Scientist: A tryptophan sits on a strand of the binding site, beside a helix bearing glutamates. The target is a bacterial AsnC/Lrp ligand binding domain-containing transcription regulator.

Its sequence: MATLPDKKQDFQWGVWVWIKWKPGAPEGAWNHWKSLSEVKQAWSTSGQWDCALWVDVQDPEAVEQFVWKEIRSNSWVEKTDTNWAKKWW

The starting 84-residue minibinder: GAVVEFRLRGSGEDYRELSRLFLRRLFYDSDADVTMSWTFDNADDEFRIRFRFGPDRAARAAALREIRRIYRDFLRRRRAAAAQ

Co-folded model of the target and the binder:
């Protein structure tokens, strides 16, 4: 039997944050996010969302607090959608 | 598939605590085919927390029962803390 994990487990899945901009958002609206170590990837997307961020936080339960403080605080963000994705392999 | 939605207006600590409870029960301890998303629209100033379930009706019913229990217990505790 494998060693039981300790009380605080590493996050085994990823978090995507989908973002819709308000009309007229300037080219550099995302610039602050480049400096956040929690944001590992950023993608421009087509469809109903404008971009997607791959976010890695120390505690998976803290991701919405991070999104609330750092992503939604951007005045050009109209809407966010946070998805926890469980890795299959 | 079936979708269940809750709406929550709260503090960042409310969001952290509730997401911890859901993630622990549904993703650490569960083999149920369920996904969770949290949507925020700045016009509404509240979260919409959605759960989508796979086709297994028994597993869905069990997961939904636990989700409803977690949410009600969370609201009860929040109400009790505000009364102090």
């Amino acid at each position: 039997m494998a060693t039981l994990p300790d009380k605080k487990q590493d996050f085994q899945w990823g978090v995507w944050v989908w973002i819709k901009w308000k009309p007229g958002a300037p080219e550099g609206a995302w610039n602050h996010w480049k400096s956040l170590s929690e944001v590992k990837q950023a993608w421009s997307t087509s469809g109903q969302w404008d971009c997607a961020l791959w976010v890695d936080v120390q505690d998976p339960e803290a991701v919405e607090q991070f999104v609330w403080k750092e992503i939604r605080s951007n005045s050009w963000v109209e809407k966010t959608d946070t998805n926890w994705a469980k890795k299959w392999w | 598939g079936a979708v269940v939605e809750f709406r929550l207006r709260g503090s960042g600590e409310d969001y952290r605590e509730l997401s911890r409870l859901f993630l622990r029960r549904l993703f650490y301890d569960s083999d149920a085919d369920v996904t969770m998303s949290w949507t925020f629209d700045n016009a509404d100033d509240e979260f919409r927390i959605r759960f989508r379930f796979g086709p297994d009706r028994a597993a869905r019913a069990a997961a939904l029962r636990e989700i409803r229990r977690i949410y009600r217990d969370f609201l009860r505790r929040r109400r009790a803390a505000a009364a102090q």

Colleague: That is the target's Trp84, touched by the binder's first helix and second strand. All structures and binding effects here are computed, not measured.

Scientist: If the binder acquires Tyr28Asn+Thr39Ile+Glu46Arg, which way does binding move?

Colleague: Downward, by prediction, with no reliable placement on the target. Isoleucine cannot make Thr39's hydrogen bond to target Asp81, a plausible cause, since Tyr28 only grazes the target and Glu46 makes no lasting contact.

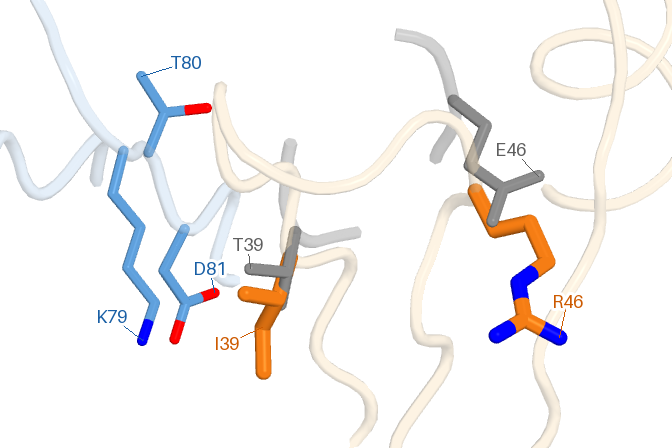
Thr39Ile+Glu46Arg near target Lys79, Thr80 and Asp81, with old side chains gray, new ones orange and target residues blue. Throughout, dashed lines are the polar contacts of just the one model drawn; the description keeps to bonds found in a majority of the models.

Scientist: Would I regret ordering Glu13Gln?

Colleague: Not really; predicted binding is about unchanged. A hydrogen bond from the binder's helix to target Gln65 fades to a light touch, so it seems dispensable. The start remains the running best.

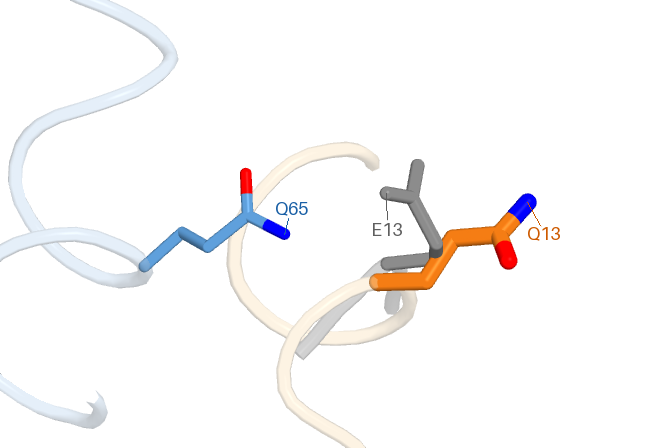
Glu13Gln beside target Gln65.

Scientist: Is binding lost with Gly12Leu+Phe40Tyr?

Colleague: Yes, predicted binding falls sharply, leaving the complex uncertain. Phe40 lies against target Arg72 and pairs backbones with Thr80. The added hydroxyl may fit poorly, or leucine may strain the binder's loop.

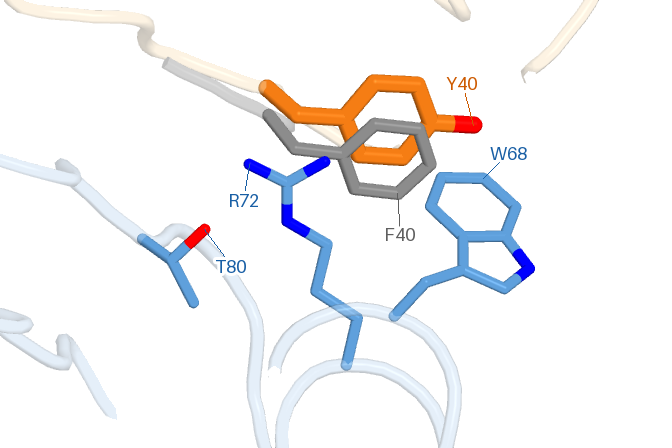
Phe40Tyr with target Trp68, Arg72 and Thr80.

Scientist: Should Arg20Trp+Asp41Asn+Phe47Ile leave binding intact, or change it?

Colleague: Expect a large change for the worse, without a settled arrangement. Arg20's positive charge suits target Glu61, and Phe47, on the third strand, covers target Glu64 and Trp68. Either loss could matter; Asp41 has little contact.

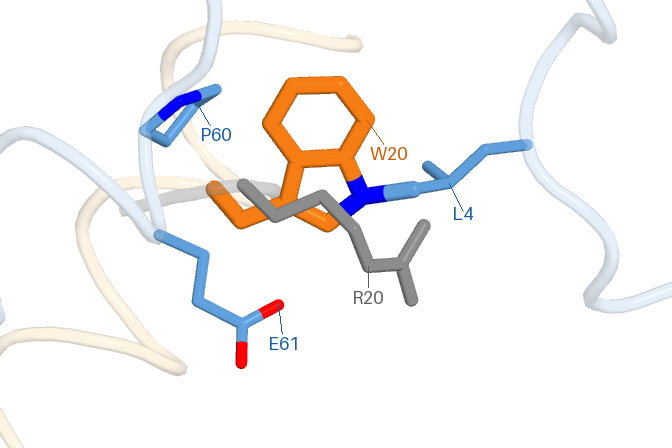
Arg20Trp with target Leu4, Pro60 and Glu61.

Scientist: Would ordering Arg16Met+Ser19Arg give me a better binder?

Colleague: No, a far worse one in prediction, with no dependable docking. Methionine cannot keep Arg16's salt bridge to target Asp59, and an arginine one helical turn along, near target Glu61, apparently doesn't compensate.

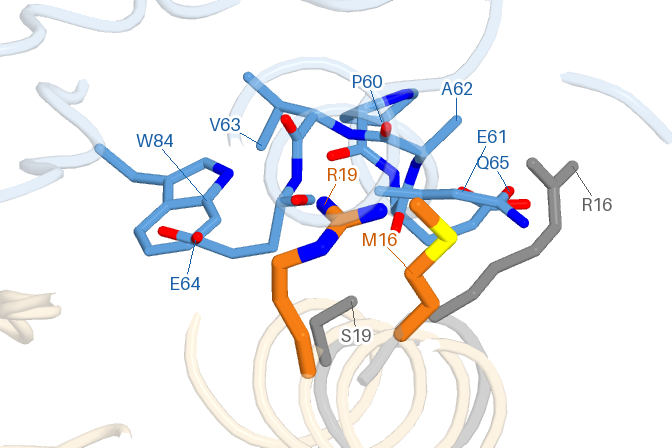
Arg16Met+Ser19Arg laid onto the earlier design's pose, with target Pro60 through Gln65 and Trp84.

Scientist: Phe27Glu+Trp38Met+Asn42Lys: keep or toss?

Colleague: Toss; modelled binding worsens greatly, and no clear complex emerges. Phe27's ring meets target Trp13, Trp38's meets target Glu64 and Trp84, and Asn42 hydrogen-bonds to the target's Val77 backbone. All three side chains go together, so blame cannot be assigned.

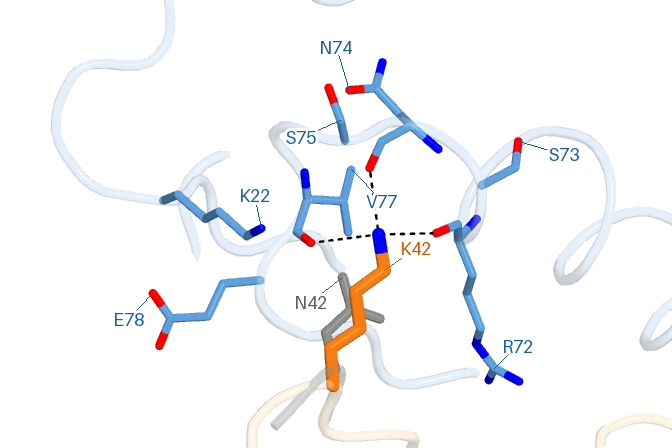
Asn42Lys with target residues including Arg72, Val77 and Glu78.

Scientist: Suppose the running best acquires Asp41Glu. Where does binding go?

Colleague: Downward, the predictions say. The longer side chain rests on target Lys79, which aspartate only brushes. That added contact doesn't explain the decline.

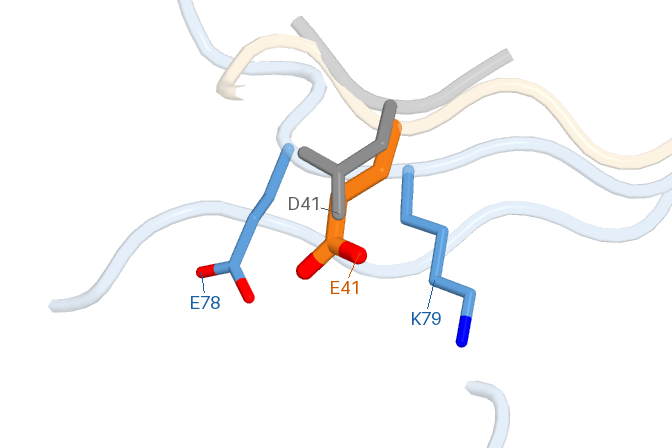
Asp41Glu beside target Glu78 and Lys79.

Scientist: Is Arg16Ile+Arg20Leu+Phe27Trp something I'd regret ordering?

Colleague: Probably; computed binding gets much worse and the placement is unreliable. The binder's helix loses two positive charges facing target Asp59 and Glu61, and gains bulk near target Trp13. Either could hurt.

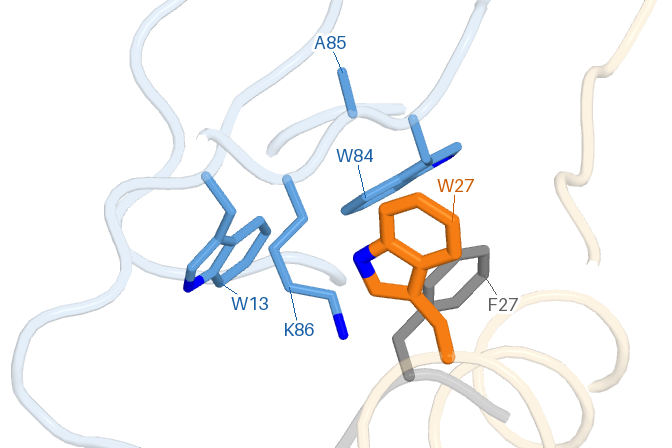
Phe27Trp with target Trp13, Trp84, Ala85 and Lys86.

Scientist: Is binding lost with Phe27Ala+Tyr28Asn+Phe40Glu?

Colleague: No, a gain is predicted, making this the running best. Glu40 keeps the backbone pairing with target Thr80 and adds a salt bridge and a backbone hydrogen bond to Arg72. Position 27 moves from target Trp13 to Pro60, while Asn28 has no stable contact.

The binder also shifts. Its Arg16 leaves target Asp59 and Ala62 for Glu64 and Trp68, its Tyr15 leaves Trp68, and its Arg20 forms a salt bridge with Glu64. Charge pairing plausibly helps, but this round isolates no swap.

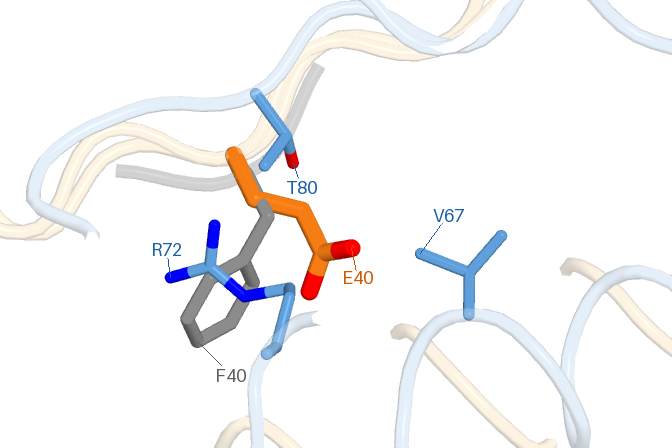
Phe40Glu with target Val67, Arg72 and Thr80.

Scientist: Should I expect Arg24His+Ser30Asn+Asp41Trp to preserve binding, or change it?

Colleague: Change it, much for the worse in prediction, with docking unresolved. In the running best, Arg24 and Asp41 form salt bridges with target Glu61 and Lys79 respectively. Removing both probably outweighs changing Ser30, which has no regular partner.

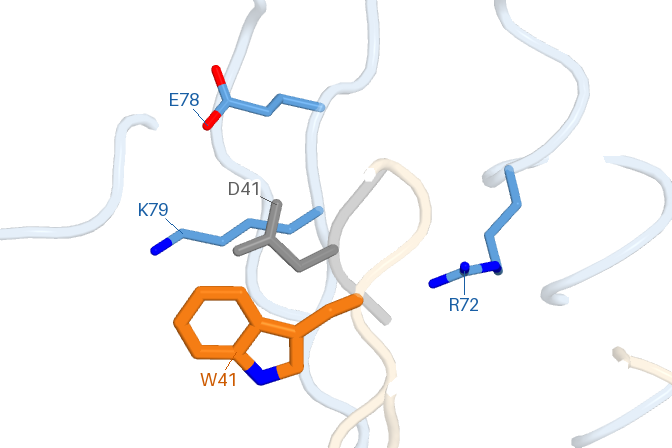
Asp41Trp with target Arg72, Glu78 and Lys79.

Scientist: Would Leu23Ile+Glu40Ile+Ala43Met give me a better binder?

Colleague: No, it is predicted to be far worse, with no convincing fit. Ile40 cannot pair charges with target Arg72. Branching at 23 might also disturb the helix against target Pro60 and Trp84, while Met43 adds bulk near target Glu78.

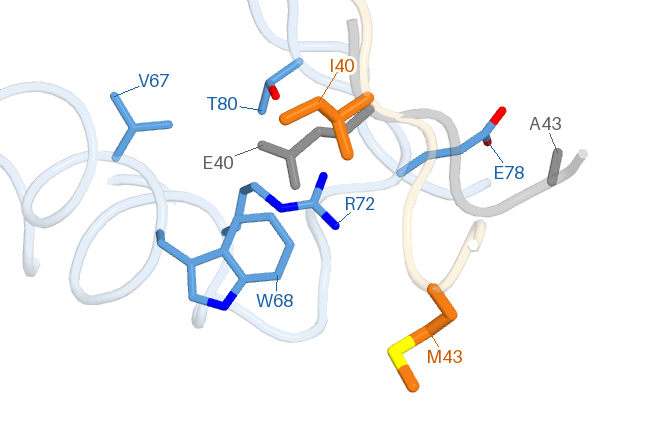
Glu40Ile+Ala43Met with target Val67, Trp68, Arg72, Glu78 and Thr80.

Scientist: Trp38Leu: keep or toss?

Colleague: Either; expected binding is about the same, so the running best stands. Leucine trades packing against target Val63, Glu64 and Thr82 for Trp84, retaining the backbone bond to Thr82. The big ring seems unnecessary.

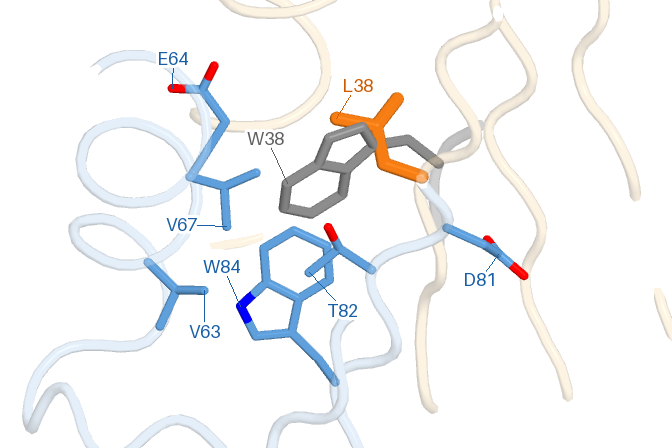
Trp38Leu with target Val63, Glu64, Thr82 and Trp84.

Scientist: If the running best acquires Ser30Pro+Trp38Leu, which way does binding move?

Colleague: Upward, by prediction, and both swaps carry forward. Leu38 again meets target Trp84, and the loop gains a backbone hydrogen bond from Pro30 to target Lys86. Since Trp38Leu alone is neutral, proline likely supplies the gain, perhaps by stiffening the loop.

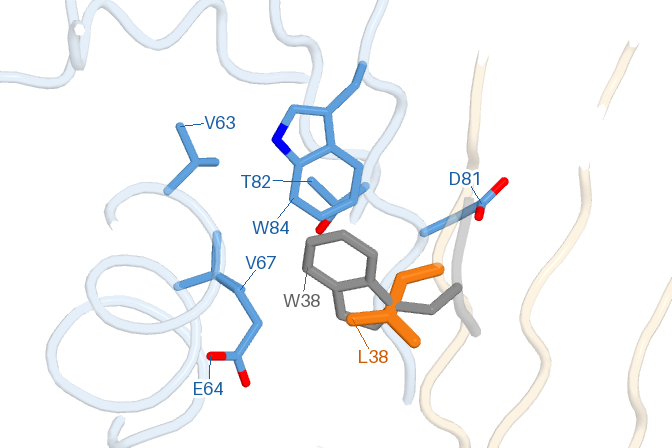
Trp38Leu among target Val63, Glu64, Val67, Asp81, Thr82 and Trp84.

Scientist: Would I regret ordering Ile49Ala?

Colleague: Probably; modelled binding drops steeply. Neither residue at this third-strand position holds onto the target, yet binder Arg20 loses its salt bridge to target Glu64, and binder Leu23 leaves target Pro60. Isoleucine may support the helix from within the fold.

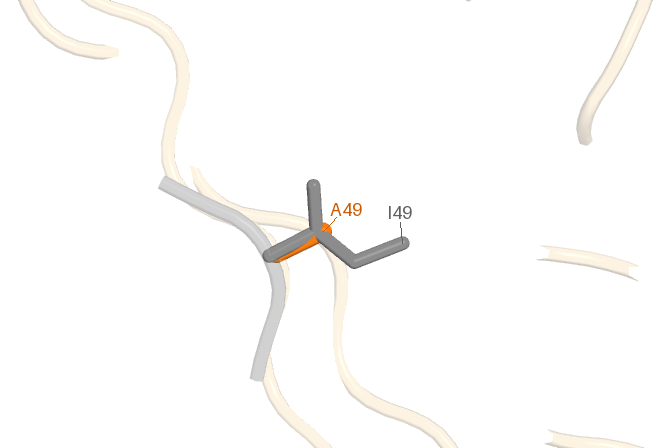
Ile49Ala, with no target residue close enough to draw.

Scientist: Is binding lost with Leu21Ala?

Colleague: No, predicted binding improves, and this becomes the running best. Neither side chain at this helix position steadily touches the target. Binder Arg16 is no longer close to the like-charged target Arg72, which might ease repulsion, but direct contacts offer no explanation.

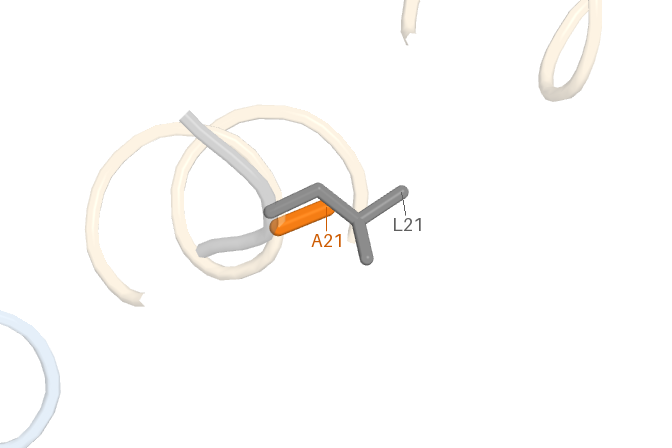
Leu21Ala, with no target residue close enough to draw.

Scientist: Should Leu26His+Ala43Met leave binding intact, or change it?

Colleague: Expect a change, greatly for the worse. His26 loses leucine's contact with target Trp13, and binder Arg20 and Leu23 shed some packing. Met43 touches target Glu78 as alanine does. The lost hydrophobic contact looks likelier to be responsible, though methionine isn't cleared.

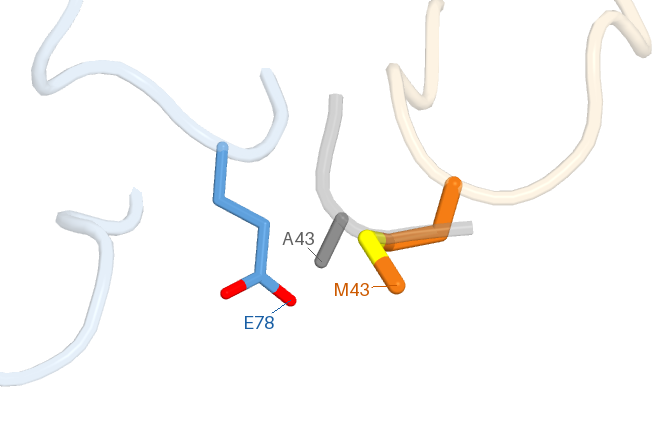
Ala43Met beside target Glu78.

Scientist: Would ordering Thr35Ser+Thr39Ile+Asn42Gly improve on what I have?

Colleague: No, the prediction is a far worse binder. Ser35 gives up packing against target Ala85 and Lys86, and Ile39 touches target Asp81 without the hydrogen bond. Gly42 keeps its backbone bond to target Glu78 but loses hydrogen bonds to Arg72 and Val77. Each loss may contribute.

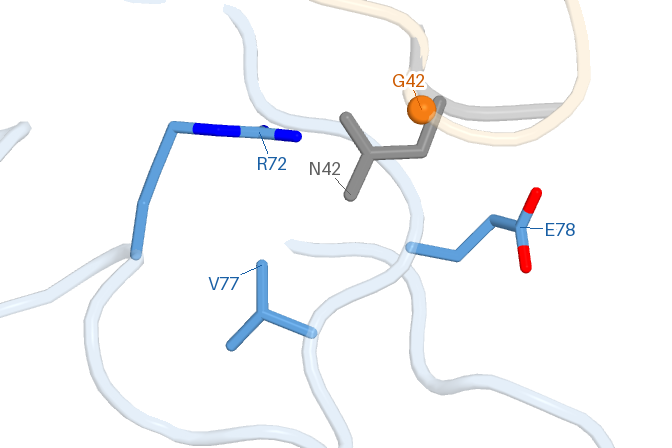
Asn42Gly with target Arg72, Val77 and Glu78.

Scientist: Which design comes out best overall?

Colleague: The one carrying Leu21Ala+Phe27Ala+Tyr28Asn+Ser30Pro+Trp38Leu+Phe40Glu. It is predicted to bind far better than the start, with a confidently modelled interface.

Its sequence: GAVVEFRLRGSGEDYRELSRAFLRRLANDPDADVTMSLTEDNADDEFRIRFRFGPDRAARAAALREIRRIYRDFLRRRRAAAAQ

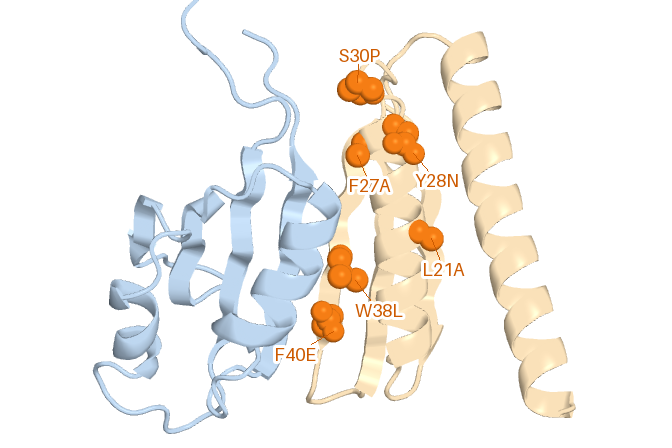
The whole final complex, target pale blue and binder pale orange, with side chains that differ from the start as orange spheres.

Scientist: So what does this target want from a binder?

Colleague: The predictions favor a strand and adjoining loop that pair backbones with the target: binder positions 36, 38, 40 and 42 against target Trp84, Thr82, Thr80 and Glu78. Side chains there complement their partners, with Glu40 facing target Arg72, Asp41 facing Lys79, and Thr39 and Asn42 supplying hydrogen bonds. Leucine suffices at 38, and proline suits the loop at 30.

On the binder's helix, they favor arginines at 16, 20 and 24 around target Glu61 and Glu64, and leucines at 23 and 26 against target Pro60, Trp84 and Trp13. Away from the interface, they prefer alanine at 21 and isoleucine at 49. They argue against shrinking Ile49, lengthening Asp41, or combining swaps that strip away those charge pairs, hydrogen bonds and hydrophobic contacts.